# Shaping an antibody Fv against ChrR

A histidine beside a run of three acidic residues marks this site on ChrR, a bacterial negative regulator of transcription. The binder is an antibody Fv. All structures and outcomes here come from computational prediction, and none from experiment.

The target sequence: MKNRASHLSLTPDAIADIPESEWQDFRPGVSLYPLHGEPPGRQSSALLRYQPGASVPGHTHLGVEHIFVIQGSQEDENGYYPTGTLLISPIGSSHHVTSVEGCIVLAVWSDGIQVE

The starting design: VH: DVQLQESGPSLVKPSQTLSLTCSVTGDSIARGAWSWIRKFPGNRLEYMGFVDYKDQTIYNPSLKSRISITRDTSKNQYYLDLNSVTTEDTATYYCANNALLYWGQGTLVTVSA VL: DIVLTQSPATLSVTPGNSVSLSCRASQSIRKVLHWYQQKSHESPRLLIKYANRLLSGIPSRFSGSGSGTDFTLSINSVETEDFGMYFCQQDLTDNTTFGGGTKLEIK

A model of the two together, with the target as the first chain:
Amino acid sequence: MKNRASHLSLTPDAIADIPESEWQDFRPGVSLYPLHGEPPGRQSSALLRYQPGASVPGHTHLGVEHIFVIQGSQEDENGYYPTGTLLISPIGSSHHVTSVEGCIVLAVWSDGIQVE
Amino acid sequence: DVQLQESGPSLVKPSQTLSLTCSVTGDSIARGAWSWIRKFPGNRLEYMGFVDYKDQTIYNPSLKSRISITRDTSKNQYYLDLNSVTTEDTATYYCANNALLYWGQGTLVTVSA
Amino acid sequence: DIVLTQSPATLSVTPGNSVSLSCRASQSIRKVLHWYQQKSHESPRLLIKYANRLLSGIPSRFSGSGSGTDFTLSINSVETEDFGMYFCQQDLTDNTTFGGGTKLEIK
Repeated sequence: MKNRASHLSLTPDAIADIPESEWQDFRPGVSLYPLHGEPPGRQSSALLRYQPGASVPGHTHLGVEHIFVIQGSQEDENGYYPTGTLLISPIGSSHHVTSVEGCIVLAVWSDGIQVE
Repeated sequence: DVQLQESGPSLVKPSQTLSLTCSVTGDSIARGAWSWIRKFPGNRLEYMGFVDYKDQTIYNPSLKSRISITRDTSKNQYYLDLNSVTTEDTATYYCANNALLYWGQGTLVTVSA
Repeated sequence: DIVLTQSPATLSVTPGNSVSLSCRASQSIRKVLHWYQQKSHESPRLLIKYANRLLSGIPSRFSGSGSGTDFTLSINSVETEDFGMYFCQQDLTDNTTFGGGTKLEIK
């Protein structure tokens, strides 16, 4: 049994202060800051940071995906999602995602995604 | 507002390298991603690829062996180099932001002996 | 290798009439289809994202519909400024492709 010495909290100021070296490449124009597990895999979470105009190509959710828009906005074929939006994508759903102005989102995956 | 402007030679000989410059004003190419697109005679559009803020690229697979897209952030410019051109590379070349919202005016490049 | 086929190649219309332009994909692209207008001697202009999402500043006489493989751009009461080329684009994959275009011209 692990003893928990502390909890993770991630305030807006803490997000703004994340060093560039801590952001991992996810794909061209999109960076990932891991929070839990091995994102974007099973039982994982991360921050995703989109540069202006960046996109993630069509992909299928292998489990439920939660996306919370922390800064900026993103959009997909189902709508436009400003700051403060929570998106819940069911198992088997697919979308293409873009961010014209750029964004930072919290992503939580039950089982991850499969790029088409 | 963001403005993009292509520049470079209008005539290139077969087997040479086609080199174009896109000059950007009203935004910084140190952020985001920046694309090249071309339109052939007969109005066919072809997406060529982009370069992002970390110099990562995605290229059209049909061009991957011949294309290079690079940047110079100190000049706020990015570049297209297309190697080993043939007459089939004759087209109007556009630079654009990655969302394809802001386009340059286009520059016609003719490949001819 | 997703091919987009636009029809008709040319569409002649009298201003004031309505038109529909077709774009068909060789495989499902769900709703990840965008529409562009290109007037003579101008650059392409994005009109519609994701099949039916009209961009800010585009006249409301433009609309889009479709999903899967069959998509339509509609222009209600065509105005003289609407003549030119119209292109569809699939953006589902990193190998994004365009249709061959429809020329909208005055009858």

Numbering runs sequentially along each chain, without an antibody numbering scheme. Binder residues carry VH or VL, and all others belong to the target. Each step modifies the current lead, initially the starting design.

## Step 1: VH Ala33Trp + VH Ala99Ser + VL Arg30Ser

The VH alanines graze Pro52 and Gly53, respectively. VL Arg30, in CDR-L1, forms salt bridges with Glu77 and Glu116 and rests against Ser94. Is this variant predicted to be a poorer binder than the current lead?

Yes, it is predicted to be much poorer, and it cannot be placed reliably. Lost charge pairing or tryptophan's bulk could be responsible, but neither is tested alone.

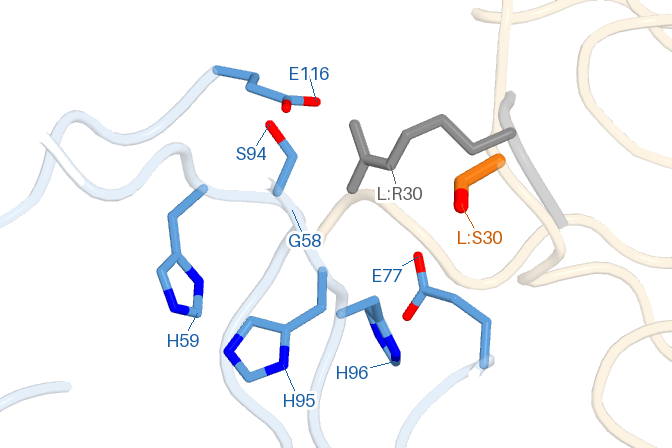
VL Arg30Ser, overlaid on the earlier pose near Glu77, Ser94 and Glu116, with the old side chain gray, the new one orange and target residues blue. These views use one predicted model apiece and draw its polar contacts as dashes; the text follows the consensus of the predictions, so the two can differ.

## Step 2: VH Gly32Ile + VL Tyr50His + VL Arg53Ser

The VH Gly32 backbone hydrogen-bonds to Gln51. In CDR-L2, VL Tyr50 lies across Glu75, Asp76, Glu77 and Thr98 and hydrogen-bonds to His96. VL Arg53 pairs with Glu75, bonds to the Asp76 backbone and touches Gly79. Would one anticipate a drop in predicted binding?

Yes, far weaker binding is predicted, with no dependable pose. Shrinking both VL residues plausibly uncovers the acidic strand, though the isoleucine may contribute.

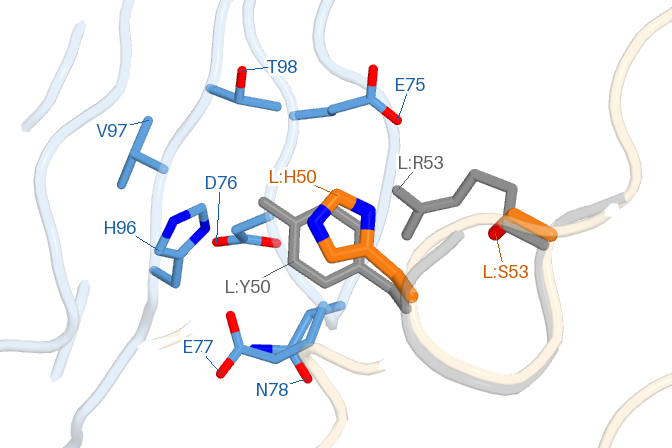
VL Tyr50His + VL Arg53Ser, overlaid on the earlier pose near Glu75, Asp76, Glu77 and His96.

## Step 3: VH Tyr53Gly

This CDR-H2 tyrosine hydrogen-bonds to Ser31 and leans on Gln51. What verdict would you give its replacement?

Strongly favourable: predicted binding rises sharply, and the variant becomes the current lead. The new glycine's backbone bonds to Gln51, as does VH Asp52, which shifts from Pro28 toward Gly29. VH Ala33 gains a backbone hydrogen bond with Pro52. The ring probably kept both loops from settling closer.

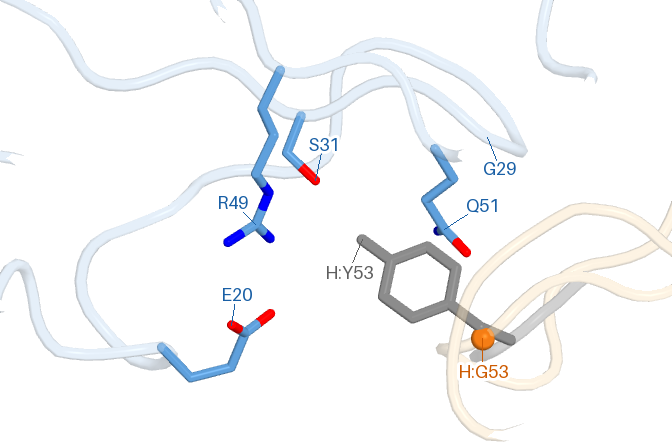
VH Tyr53Gly near Gly29, Ser31 and Gln51.

## Step 4: VL Thr93His

This CDR-L3 threonine only brushes Pro57. In which direction, if any, does predicted binding move?

Steeply downward in the prediction, and the pose becomes uncertain. So slight a contact does not explain this, although histidine might crowd the target or reshape the loop.

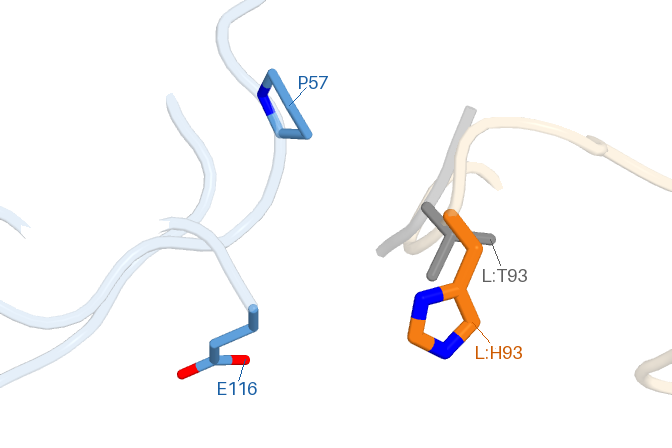
VL Thr93His near Pro57 and Glu116.

## Step 5: VH Ile58Val + VL Tyr50Pro + VL Asp91Trp

VH Ile58 rests on Pro28. VL Tyr50 covers the acidic strand and bonds to His96 and Thr98, while the VL Asp91 backbone bonds to His96. Is predicted binding increased, decreased or unchanged?

Greatly decreased, by prediction, with no trustworthy placement. Proline cannot supply tyrosine's ring or hydroxyl, and tryptophan may crowd His96, but their effects cannot be separated.

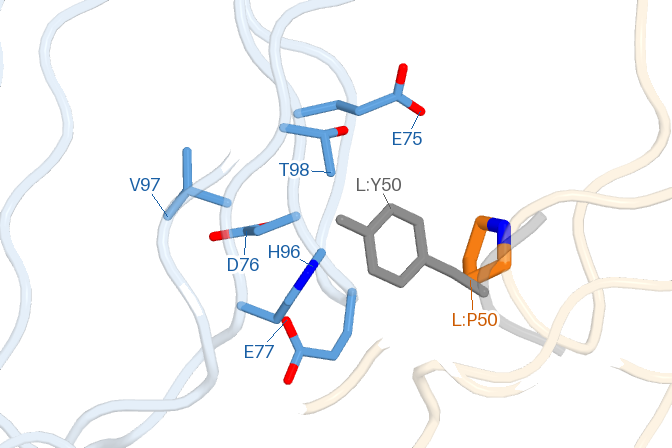
VL Tyr50Pro, overlaid on the earlier pose near Glu75, Glu77, His96 and Thr98.

## Step 6: VH Ala33Gly + VH Gly53Tyr + VH Gln56Arg

VH Ala33 and VH Gly53 bond through their backbones to Pro52 and Gln51, respectively. VH Gln56 bonds to Asp25 and touches Pro28. Would you expect these replacements to help engagement?

No, they are expected to hinder it severely. The arginine forms a salt bridge with Asp25 and the tyrosine bonds to Ser31 and Arg49, yet both backbone bonds vanish and VH Asp52 releases Gln51. Step 3 makes the returning tyrosine a likely cause.

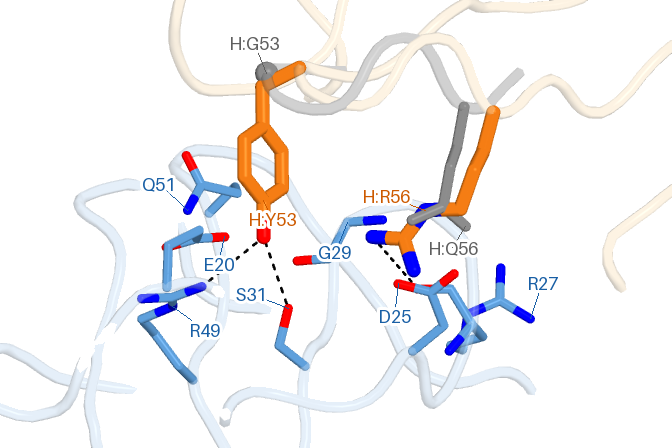
VH Gln56Arg + VH Gly53Tyr near Asp25, Ser31, Arg49 and Gln51.

## Step 7: VL Asp91Gln

This CDR-L3 aspartate bonds to His96 through its backbone. Is the glutamine variant predicted to be a poorer binder?

Yes, far poorer in the model, which finds no convincing pose. Glutamine could make the same backbone bond, so the contacts leave this unexplained. Aspartate's shortness or charge may support the loop.

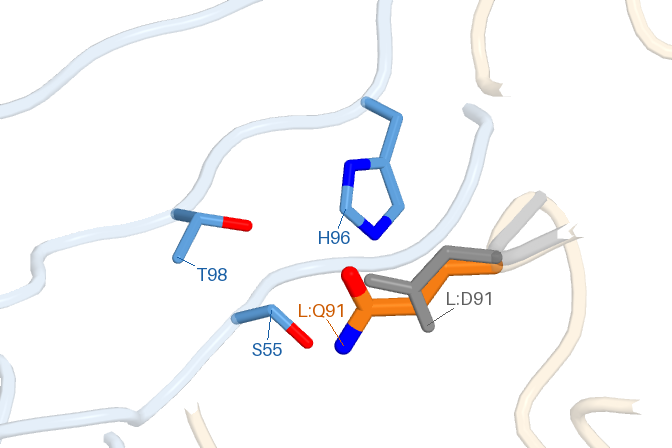
VL Asp91Gln near Ser55, His96 and Thr98.

## Step 8: VH Gly53Tyr + VH Asn98Gly + VL Leu92Ser

VH Gly53 bonds to Gln51, VH Asn98 in CDR-H3 to the backbone of target Gly53, and VL Leu92 to Gly58, backbone to backbone. Would one anticipate a drop in predicted binding?

Yes, much weaker binding is predicted. The serine keeps the Gly58 bond, but VH Gly98 hardly reaches the target. With the tyrosine back against Gln51, VH Asp52 again loses that partner. Both VH replacements may contribute.

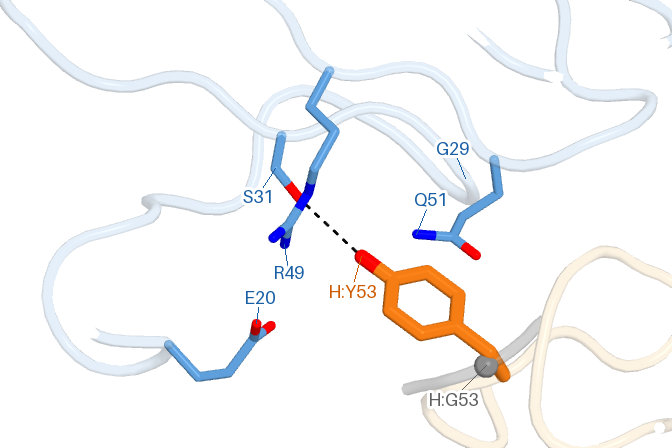
VH Gly53Tyr near Gly29, Ser31 and Gln51.

## Step 9: VH Asp52Pro

This CDR-H2 aspartate nestles against Gln51 and the Gly29 backbone, hydrogen-bonding to both. What verdict would you give proline?

Very unfavourable: predicted binding plunges and the placement is unreliable. Proline's side chain can make neither bond, and its ring probably distorts the loop.

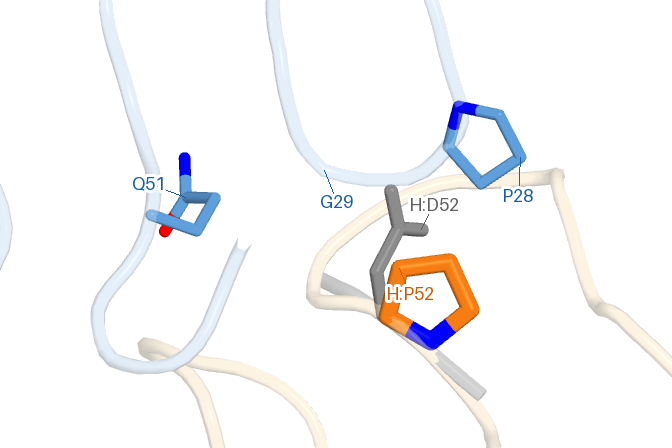
VH Asp52Pro near Pro28, Gly29 and Gln51.

## Step 10: VH Gly53Asn

The glycine's backbone bonds to Gln51. Which way, if at all, does asparagine move predicted binding?

Downward: predicted binding deteriorates. Asparagine touches Gln51 without that bond, VH Asp52 loses Gln51, and VH Gln56 loses Asp25. A new bond from VH Lys54 to the Trp23 backbone does not compensate. Even a modest side chain seems to obstruct this spot.

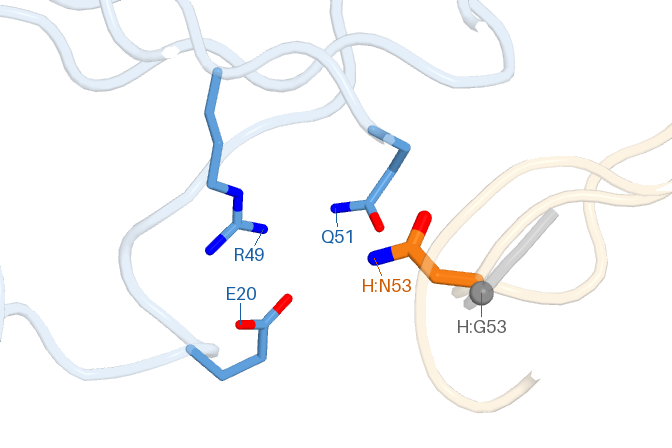
VH Gly53Asn near Glu20, Arg49 and Gln51.

## Step 11: VH Arg31Tyr + VH Asp52Ser + VL Tyr50Phe

VH Arg31 lies against Pro52, VH Asp52 bonds to Gly29 and Gln51, and VL Tyr50 bonds to His96 and Thr98. Is predicted binding increased, decreased or unchanged?

Decreased, according to the prediction. The new tyrosine only skims the target, and serine keeps Gly29 but loses Gln51. Phenylalanine still covers the acidic strand but lacks a hydroxyl for hydrogen bonding. Any of these losses could matter.

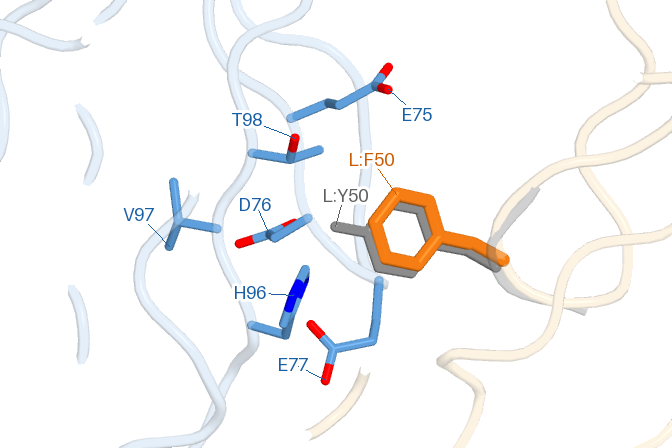
VL Tyr50Phe near Glu75, Glu77, His96 and Thr98.

## Step 12: VH Ala99Val

This CDR-H3 alanine touches Val100. Would you expect valine to help engagement?

Yes, it is expected to help, and this variant becomes the current lead. Valine keeps Val100 and also meets target Gly53. Its extra methyl groups probably fill a small nonpolar gap.

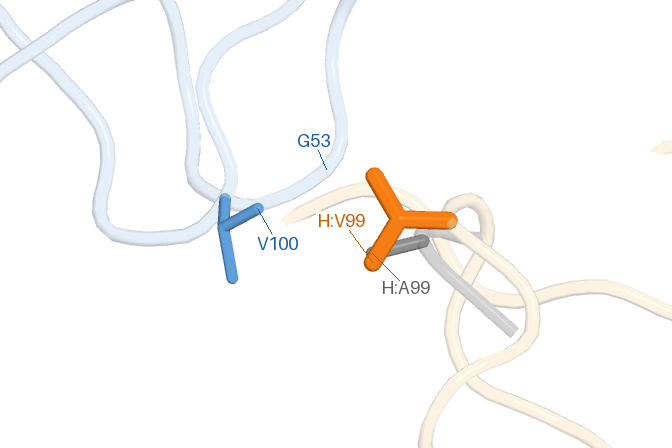
VH Ala99Val near target Gly53 and Val100.

## Step 13: VH Ala30Ser

This CDR-H1 alanine has no lasting contact with the target. Is the serine variant predicted to be a poorer binder?

No, it is predicted to be about equivalent, and the current lead stays. Serine finds no partner either, so its hydroxyl presumably faces solvent.

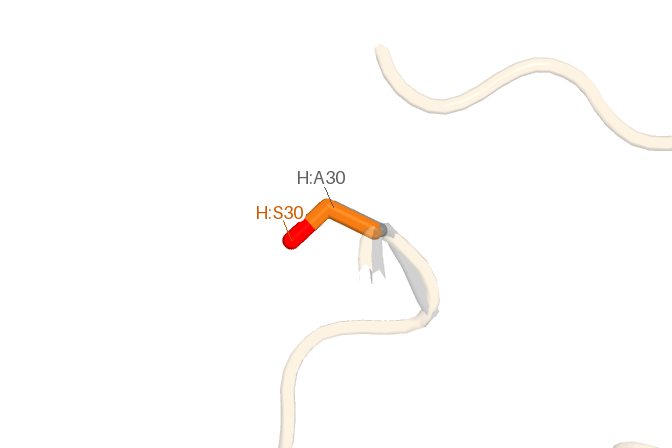
VH Ala30Ser, with no target residue close enough to draw.

## Step 14: VH Ala33Leu

This CDR-H1 alanine shares a backbone hydrogen bond with Pro52. Would one anticipate a drop in predicted binding with leucine?

Yes, weaker binding is predicted. Leucine keeps the bond and adds contact with Gln51 and Ala54, so the contacts do not explain the decline. It may fit awkwardly in the loop as it stands.

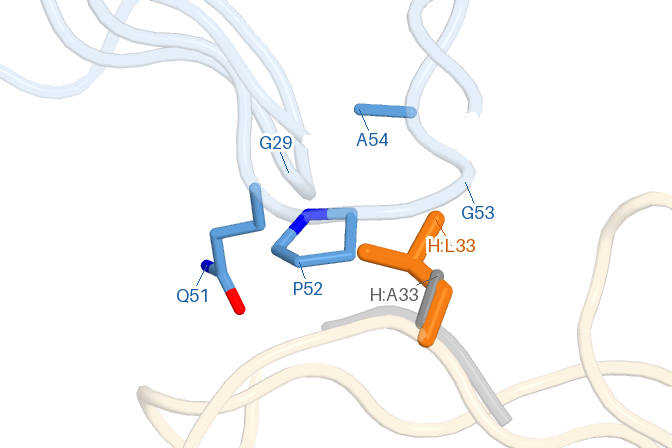
VH Ala33Leu near Gln51, Pro52 and Ala54.

## Step 15: VL Arg53Tyr

The arginine pairs with Glu75, bonds to the Asp76 backbone and touches Gly79. What verdict would you give tyrosine?

Strongly unfavourable: predicted binding falls far, and no pose is credible. A neutral ring cannot form the salt bridge, which suggests that this acidic strand needs arginine's charge and reach.

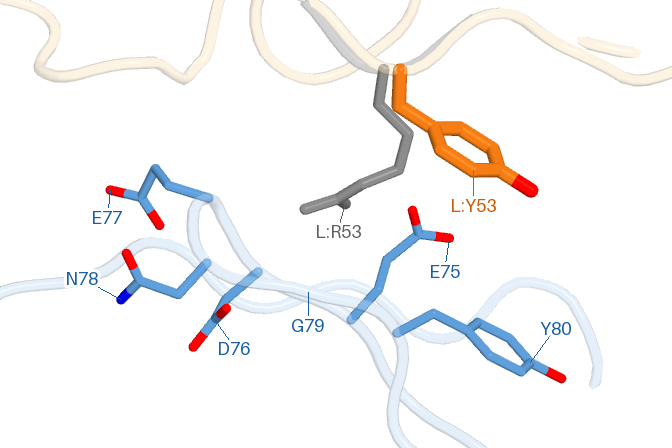
VL Arg53Tyr, overlaid on the earlier pose near Glu75, Asp76 and Gly79.

## Step 16: VL Asp91His

The aspartate's backbone bonds to His96. In which direction, if any, does histidine move predicted binding?

Sharply downward in the model. Histidine keeps the bond and presses against His96, but VH Arg31 loses Pro52 and VH Asp52 loses Gln51. A larger residue here may tilt the whole Fv, which would also fit the glutamine and tryptophan results.

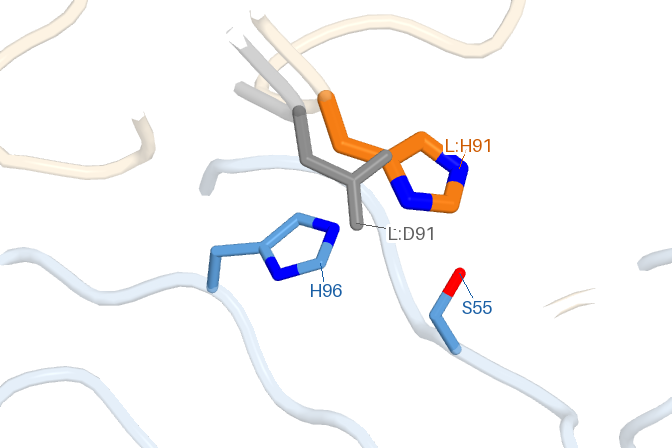
VL Asp91His near Ser55 and His96.

## Step 17: VH Gly32Pro + VH Ala33Leu + VL Thr96Lys

VH Gly32 and VH Ala33 bond through their backbones to Gln51 and Pro52, respectively. VL Thr96 has no persistent target contact. Is predicted binding increased, decreased or unchanged?

Increased, by prediction, making this the current lead. Proline trades the Gln51 bond for contact with Pro52. Leucine keeps its backbone bond and fits against target Gly29, Gln51, Gly53 and Ala54. The lysine stays clear of the target, while VL Asp91 moves against His96 and VH Gln56 releases Asp25.

Leucine alone lowers predicted binding in step 14, so its context matters. Proline may shape the loop to seat it, but an indirect effect of the lysine remains possible.

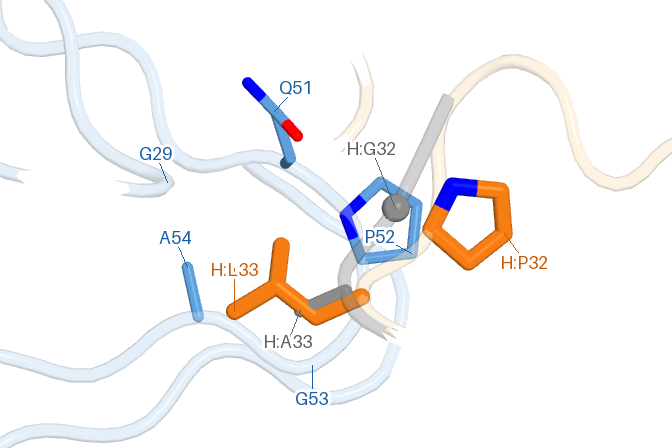
VH Ala33Leu + VH Gly32Pro near target Gly29, Gln51, Pro52, Gly53 and Ala54.

## Step 18: VH Thr57Val + VH Asn98Leu + VL Arg53Lys

VH Thr57 grazes Pro28, VH Asn98 bonds to the backbone of target Gly53, and VL Arg53 holds Glu75 and Asp76. Would you expect these replacements to help engagement?

No, they are expected to hinder it greatly. Neither new VH residue holds a contact. Lysine shifts to Glu77 without a salt bridge, and VL Tyr50 loses Glu75 and Thr98. Charge alone may be insufficient here, though the missing asparagine bond could matter as much.

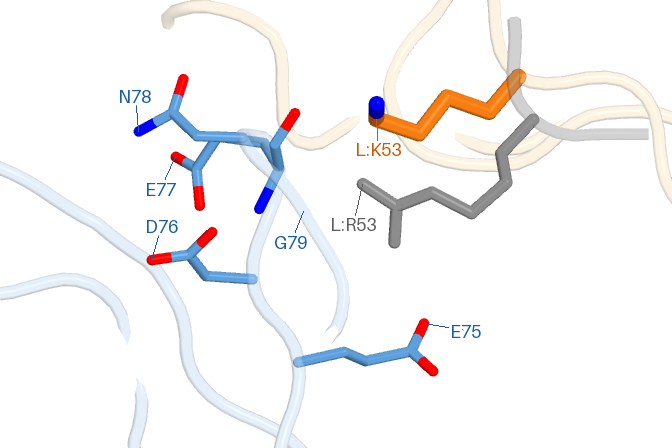
VL Arg53Lys near Glu75, Asp76 and Glu77.

## What ChrR wants from a binder

The best design comes from step 17 and carries VH Gly32Pro + VH Ala33Leu + VH Tyr53Gly + VH Ala99Val + VL Thr96Lys. Its interface is modelled confidently, and its predicted binding is far better than the starting design's.

Its sequence: VH: DVQLQESGPSLVKPSQTLSLTCSVTGDSIARPLWSWIRKFPGNRLEYMGFVDGKDQTIYNPSLKSRISITRDTSKNQYYLDLNSVTTEDTATYYCANNVLLYWGQGTLVTVSA VL: DIVLTQSPATLSVTPGNSVSLSCRASQSIRKVLHWYQQKSHESPRLLIKYANRLLSGIPSRFSGSGSGTDFTLSINSVETEDFGMYFCQQDLTDNKTFGGGTKLEIK

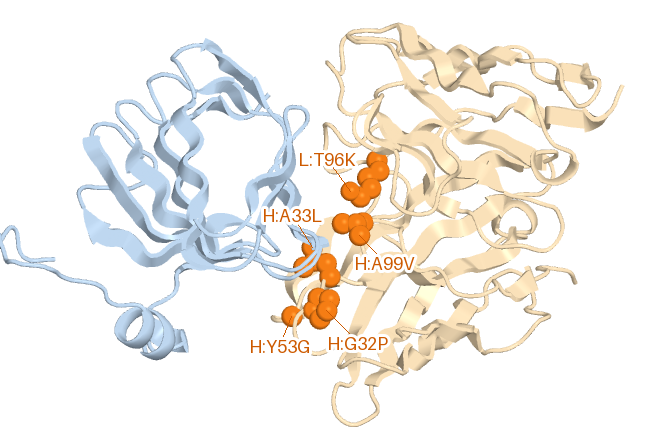
The whole final complex, with the target pale blue, the binder pale orange and side chains that differ from the start as orange spheres.

Around Glu75, Glu77 and His96, the predictions favor arginine at VL 53 and a short aspartate at VL 91. They also support keeping VL Arg30 for its salt bridges and VL Tyr50 for its ring and hydroxyl, although those two are only replaced in combinations.

Around Gln51 and Pro52, they favor close backbone approach, with glycine at VH 53 beside the hydrogen-bonding VH Asp52. Valine at VH 99 suits the nonpolar patch at Val100, next to the backbone bond made by VH Asn98. Leucine at VH 33 is favored only alongside VH Pro32 and VL Lys96.

The predictions argue against a side chain at VH 53, proline at VH 52, larger residues at VL 91, histidine at VL 93 and giving up VL Arg53. Above all, they disfavor adding a local contact at the expense of neighbouring hydrogen bonds.